User: The target is a putative dynein heavy chain from Streblomastix strix, possibly one domain of it.
Target sequence: MSFSPFKEPHKNAIDKWIQLLQRVSLVVEEWLKCQKRWIYLEPIFSSEDIQRQLPVEHKIFQGVDRAWRRLMNQTHAKPSVLEFCAPENLLTTFQEMFSVLESVANGLESYLETKRKAFPRFYFLSSDELLDILSQTKDPT
Starting binder: SSDEDLKILIKLLEKLLKFVADPDLSIEIKEQILKGLKEMEKIAKKAKKDGDSDNVFDKIEKILKKMIKEIKKKKAKNKEKKKKKKKS

Computed backbone of the complex, before any changes:
Amino acid sequence: MSFSPFKEPHKNAIDKWIQLLQRVSLVVEEWLKCQKRWIYLEPIFSSEDIQRQLPVEHKIFQGVDRAWRRLMNQTHAKPSVLEFCAPENLLTTFQEMFSVLESVANGLESYLETKRKAFPRFYFLSSDELLDILSQTKDPT
Amino acid sequence: SSDEDLKILIKLLEKLLKFVADPDLSIEIKEQILKGLKEMEKIAKKAKKDGDSDNVFDKIEKILKKMIKEIKKKKAKNKEKKKKKKKS
């Protein structure tokens, strides 16, 4: 083993940084996945038309939105991400939130696909364009 | 082993820089990441001053400066969006 006097004082700090950054990296990666889904879904489910058309998905989204907002408020109380990521269950919490957000997103896409099958000209529209049309249309029935 | 540890550290910091640069990650999370890493910057500056001339501490400082730049860029973009929402 090579023993440099220069290595010993910094080795403990480097080892602690590696362990901490590995945990932070995993948590932030999952956090970002949740953030990306939440940013997309939140304005969609603020539409009363979408809430009426997708009541099951809306209810599921309300639950995860409440948990997401509570968790984001907790991050404002922490002085740094290093302290916020200290709880061991935080990674699992974000993984579970992402799974719920994915199920809501999949339900939304299935609803849009049903509309496209009924009116094939909708295949020329992005999901955002189709949502704009469906959220502005009065229920004809 | 020490060289390998420093390579691992730099790779982790570069991954965090990618998160800070991601436009979908909120400014609050980016600032929390930067706050947690500024203690590393202090240690890196002290190691350089105390004669521990390893270029890895220069790389750590450069990565942190890039994170600061990305956060400032996001703050400026958020200000522009707020001004566009305030219509006359």
Structures and outcomes alike are computed, resting on how a structure prediction model rated each interface, and nothing here is measured. The first round is p.Phe19Ala, on helix 1 of the binder. What does it do?

Model: It is a poorer predicted binder than the starting design, so Phe19 stays. In the reference, Phe19 lies against Val28 and Glu29 of the target. Ala19 keeps only a faint touch on Val28, and the binder's Lys15 loses its hydrogen bond to the target's Ser25. The likely reason is size: alanine is too small to fill the space the aromatic ring occupied.

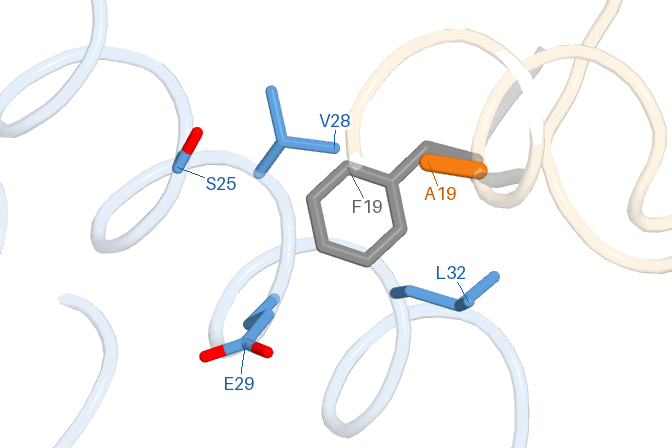
The change p.Phe19Ala beside the target's Ser25, Val28, Glu29 and Leu32 (blue), with the old side chain in gray and the new one in orange. Throughout, dashed lines are the polar contacts of just the one model drawn; the text goes by what most predictions agree on, which may be fewer bonds.

User: Next is p.Leu9Ile, also on helix 1. Same size, different branching. Does that matter?

Model: It comes out ahead in the prediction, and Ile9 is carried forward into a new reference. Leu9 sits against the target's Trp17 and Ile18; Ile9 keeps Ile18 and swaps Trp17 for Leu21. Elsewhere, the binder's Leu6 lets go of the target's Ile14, and Leu12 lets go of Ile18. With contacts lost as well as exchanged, the list doesn't really explain the gain.

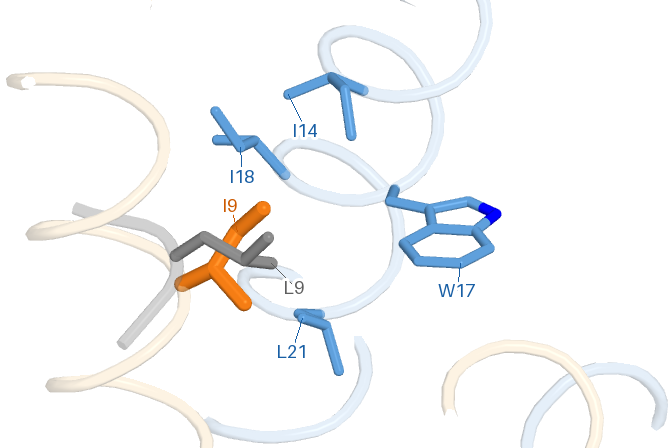
The change p.Leu9Ile with the target's Ile14, Trp17, Ile18 and Leu21.

User: Now two changes together, p.Ser2Glu + p.Ile9Thr. Position 2 is in the loop before helix 1.

Model: The pair comes out far behind in the prediction, so neither change is kept. Ser2 had only glancing contact with the target's Ser4 and Phe6, and Glu2 finds nothing steady. Thr9 still meets Ile18 but gives up Leu21. The binder's Asp50 gains a hydrogen bond to the target's His10, while Asp24 loses its salt bridge with Lys36. Threonine's polarity may suit this greasy patch poorly, but the round can't separate the two changes.

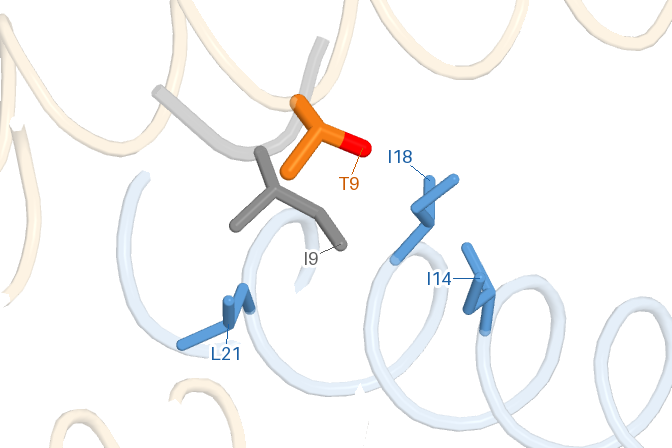
The change p.Ile9Thr with the target's Ile14, Ile18 and Leu21.

User: And p.Ser1Trp + p.Phe57Leu? That puts a large aromatic at the very start of the chain and removes one from helix 3.

Model: This pair is a much poorer predicted binder, and the reference stands. Ser1 has no steady contact to lose, whereas Phe57 rests against the target's Phe6. With both changes in place, the model no longer settles on a placement it trusts, so the new contacts can't be read. Nothing shows which change does the damage.

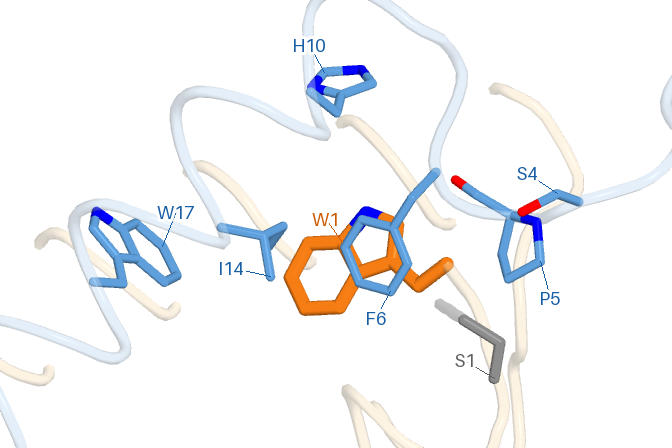
The change p.Ser1Trp, laid onto the earlier design's pose, near the target's Ser4, Pro5, Phe6, His10, Ile14 and Trp17.

User: What about p.Ile9Glu + p.Asp22Lys? One puts a charge on helix 1, and the other reverses a charge in the loop after it.

Model: The prediction puts this pair about level with the reference, which therefore stays as it is. Glu9 keeps Ile18, loses Leu21 and ends up near the target's Asp15, a like charge. Asp22 had touched Leu32 and formed a salt bridge with Lys36; Lys22 pairs with the target's Glu29 instead, as its reversed charge would allow. The binder also shifts: Leu12 and Leu13 now meet Ile18, Leu16 meets Leu21, Leu12 leaves Leu21, and Asp5 moves away from Asp15 and Ile18. Gains and losses may offset each other, though that is only an inference.

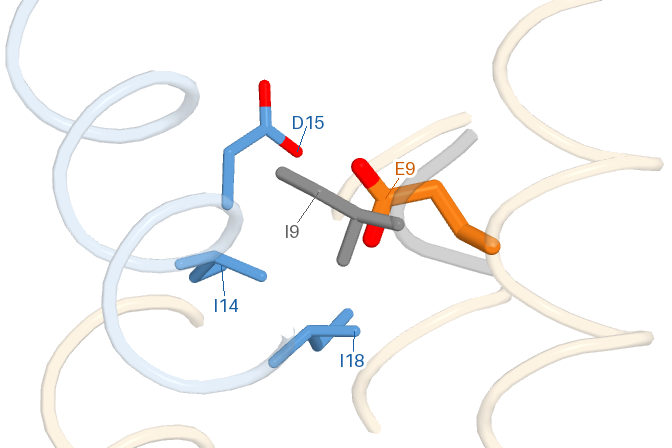
The change p.Ile9Glu with the target's Ile14, Asp15 and Ile18, the old binder being laid onto the new pose.

User: Back to position 19, with p.Phe19Ile + p.Phe57Leu.

Model: Together they make a poorer predicted binder, and both are dropped. Phe19 now reaches Ser25, Val28 and Glu29 of the target; Ile19 holds only Val28. Leu57 loses Phe6 and finds no steady replacement. Leu16 also parts from Val24, and Asp24 loses its salt bridge with Lys36. Isoleucine is smaller than phenylalanine, which may explain the narrower reach at 19, but the change at 57 could share the blame.

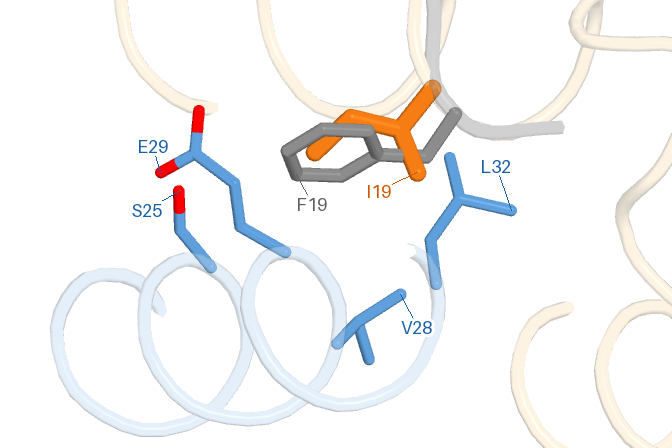
The change p.Phe19Ile with the target's Ser25, Val28, Glu29 and Leu32.

User: Then p.Ile29Thr, on helix 2. It trades a greasy side chain for a polar one of similar shape.

Model: On this reference it comes out far behind in the prediction, so Ile29 remains. Ile29 lies against the target's Trp31 and Thr75. With Thr29 the model finds no placement it can stand behind, so there are no reliable new contacts to compare. Losing greasy surface beside Trp31 is a possible cause, no more than that.

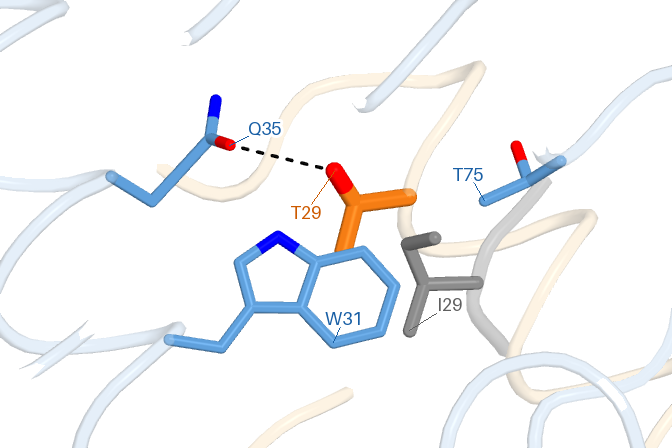
The change p.Ile29Thr with the target's Trp31, Gln35 and Thr75.

User: Position 9 again, this time p.Ile9Ala, with most of the side chain gone.

Model: It is about as good a predicted binder as the reference, and Ile9 is kept. Ala9 gives up Ile18 and Leu21 and touches Trp17 instead. Elsewhere, the binder's Glu39 reaches the target's Leu82, Met40 reaches Leu20 and Leu82, and Phe19 loses Ser25. The new contacts on helix 2 may make up for the smaller side chain.

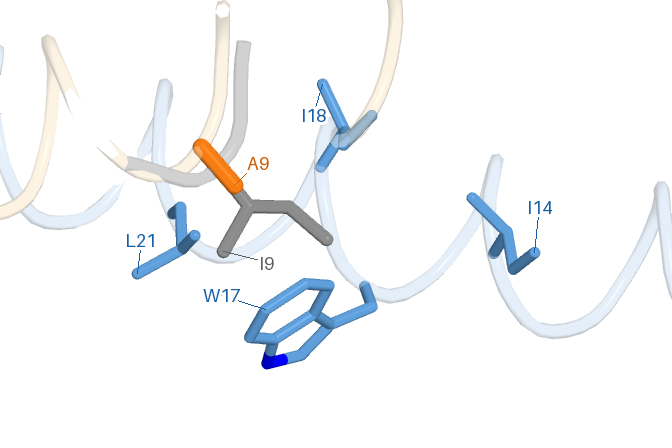
The change p.Ile9Ala with the target's Ile14, Trp17, Ile18 and Leu21.

User: How about p.Leu25Phe, in the loop between helices 1 and 2?

Model: It is a poorer predicted binder, so Leu25 stays. Leu25 meets the target's Leu32, and Phe25 meets both Leu32 and Val28. Phe57 also gains His10 and Ile14, and Ile60 gains Trp17, against one loss, Phe19 from Ser25. By contacts alone this should look like an improvement, so they don't explain the result.

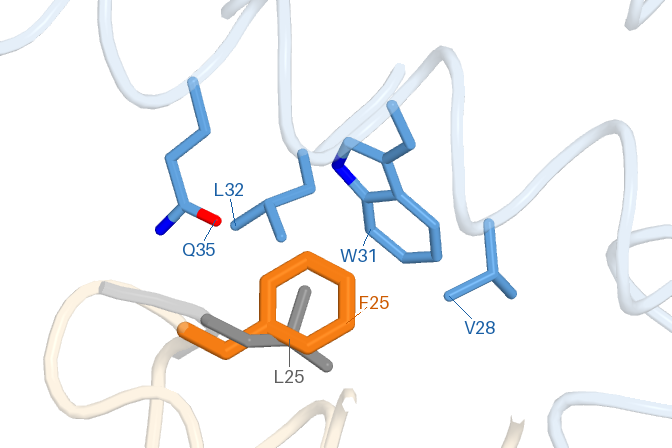
The change p.Leu25Phe with the target's Val28, Trp31, Leu32 and Gln35.

User: In the same loop, p.Asp22Tyr?

Model: A much poorer predicted binder, so Asp22 stays too. Asp22 touches Leu32 and forms a salt bridge with the target's Lys36. With Tyr22 the predicted placement is no longer trustworthy. Tyrosine is normally uncharged, so it can neither keep that salt bridge nor form the one with Glu29 that Lys22 made earlier. That is a plausible reason, not a demonstrated one.

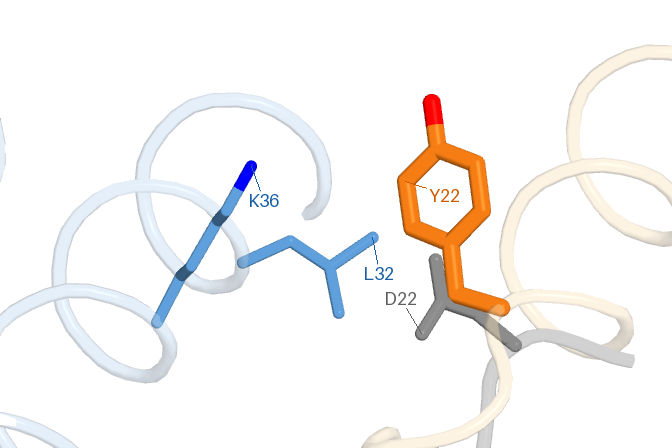
The change p.Asp22Tyr with the target's Leu32 and Lys36.

User: Now p.Ile33Val on helix 2, which is a trim of a single carbon.

Model: Even so, it comes out behind in the prediction, and Ile33 is retained. Ile33 rests against the target's Val28, while Val33 meets Val81 instead. Leu16 picks up Val28, but Phe19 loses Ser25 and Asp24 loses its salt bridge with Lys36. The shorter side chain may be unable to hold Val28.

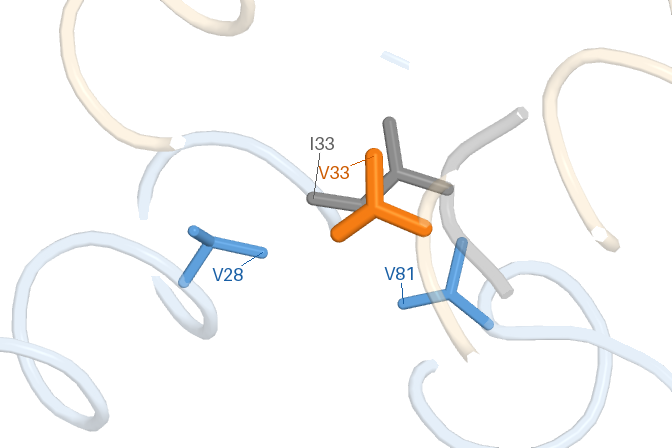
The change p.Ile33Val with the target's Val28 and Val81.

User: Next, p.Ile9Leu + p.Lys15Gly, both on helix 1.

Model: Far behind in the prediction, so both are dropped. Lys15 forms a salt bridge with the target's Glu29, and glycine has no side chain to do so. The model offers no dependable placement for the pair. Leu9 merely restores the starting residue, and the starting design was plainly, not vastly, behind this reference. That points to Gly15 for the extra loss.

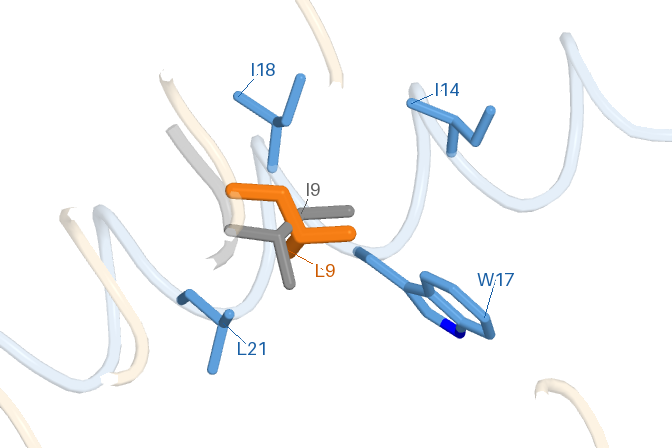
The change p.Ile9Leu with the target's Ile14, Trp17, Ile18 and Leu21.

User: And p.Ile33Val + p.Glu39Tyr, both on helix 2?

Model: The pair is a much poorer predicted binder, and the reference is unchanged. Glu39 only grazes the target's Trp17, so little contact was at stake there. Val33 alone gave a readable interface and a smaller drop; with Tyr39 added, the placement becomes unreliable. The bulky aromatic probably adds to the harm, though the contacts can't show how.

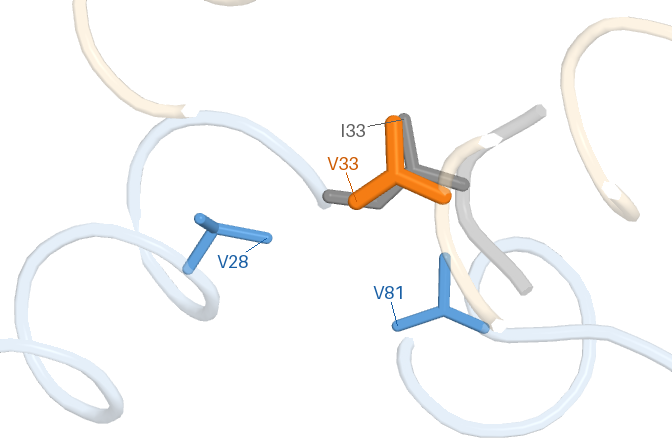
The change p.Ile33Val with the target's Val28 and Val81.

User: Then p.Ser26Pro + p.Phe57Tyr, one in the loop before helix 2 and one on helix 3.

Model: This pair comes out ahead in the prediction, and both changes are carried into a new reference. Ser26 brushes the target's Gln35; Pro26 brushes Gln35 and Trp31. Tyr57 lets go of Phe6 without a steady new partner. Meanwhile, the binder's Ala44 meets Trp17 and Ala47 meets His10. These modest shifts don't fully explain the gain, and the two changes can't be credited separately.

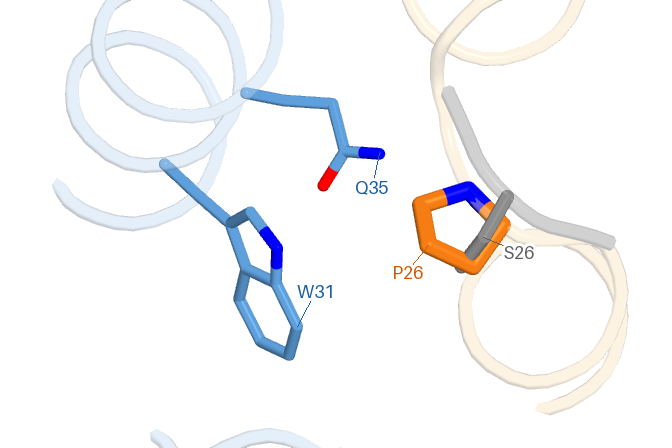
The change p.Ser26Pro with the target's Trp31 and Gln35.

User: On this new reference, what does p.Ile29Thr do?

Model: Here it is a far better predicted binder, and Thr29 joins the reference. Thr29 keeps Trp31 and adds a hydrogen bond to the target's His76, which isoleucine's side chain can't make. Pro26 and Gln32 also meet His76, and Gln32 reaches Phe84. One bond is lost, from Asp24's backbone to Gln35. The same change failed before Pro26 and Tyr57 were present, so its benefit seems to depend on its surroundings.

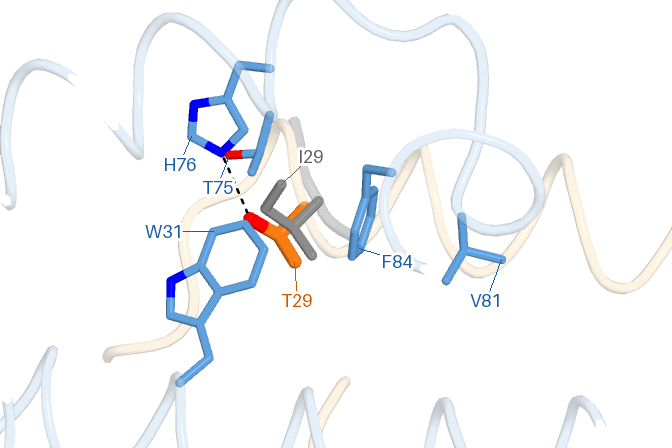
The change p.Ile29Thr with the target's Trp31, Thr75, His76, Val81 and Phe84.

User: And p.Lys15Arg, which keeps the positive charge?

Model: It is a poorer predicted binder, so Lys15 stays. Arg15 keeps both the hydrogen bond to Ser25 and the salt bridge with Glu29. Asp24's backbone regains its bond to Gln35 and Lys35 meets Pro79, but Ile9 and Glu41 both lose Trp17. Contacts at position 15 itself don't explain the drop; the losses at Trp17 may contribute.

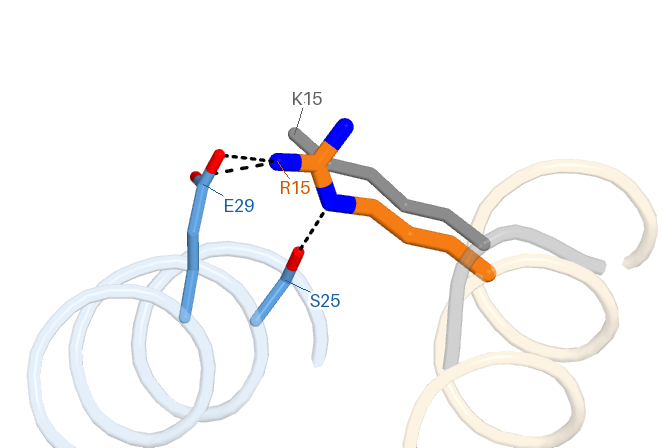
The change p.Lys15Arg with the target's Ser25 and Glu29.

User: Which design stands at the end?

Model: The one carrying p.Leu9Ile + p.Ser26Pro + p.Phe57Tyr + p.Ile29Thr. It is a far better predicted binder than the starting design.
Best design: SSDEDLKIIIKLLEKLLKFVADPDLPIETKEQILKGLKEMEKIAKKAKKDGDSDNVYDKIEKILKKMIKEIKKKKAKNKEKKKKKKKS

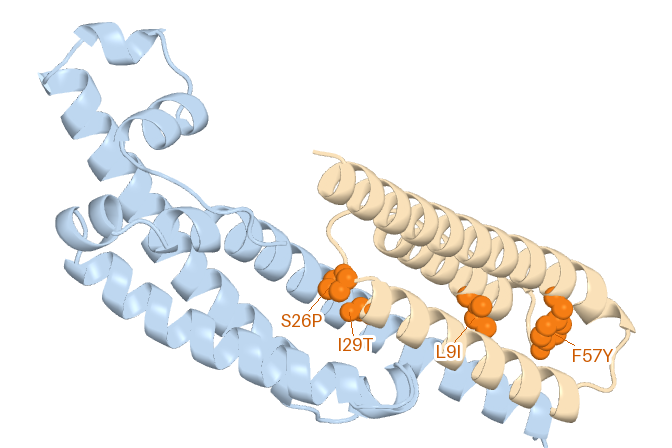
The whole complex, with the target in pale blue, the binder in pale orange and the side chains that differ from the starting design as orange spheres.

User: So what does this target want from a binder?

Model: The predictions favor a greasy helix 1, with Leu6, Ile8, Leu12 and Leu13 lying along the target's Ile14, Ile18 and Leu21, though those four were never varied. Position 9 is forgiving: isoleucine beats leucine, alanine is level, and glutamate is level alongside Lys22. Threonine did badly there, but only together with Glu2.

Position 19 favors a large aromatic against Val28 and Glu29; alanine is worse, as is isoleucine in a pair. Position 15 favors lysine, facing Ser25 and Glu29, over arginine and probably over glycine. At 22, a charge that finds its opposite looks useful: aspartate pairs with Lys36, while tyrosine is best avoided.

Leucine at 25 and isoleucine at 33 are preferred to phenylalanine and valine. Threonine at 29 suits His76 and Trp31, but only proved favorable with Pro26 and Tyr57 already in place. Gln32, never varied, hydrogen-bonds to the target's backbone at Thr75 and Lys78, so it is a sensible residue to leave alone.

On helix 3, Tyr57 ends up hydrogen-bonded to His10 and resting against Trp17, while leucine there appeared only in pairs that lost. Tyrosine at 39 is also a poor prospect, with the caveat that it was tried only alongside Val33. The broader lesson is to match grease with grease and charge with opposite charge, and to retest a promising change when its neighbors change.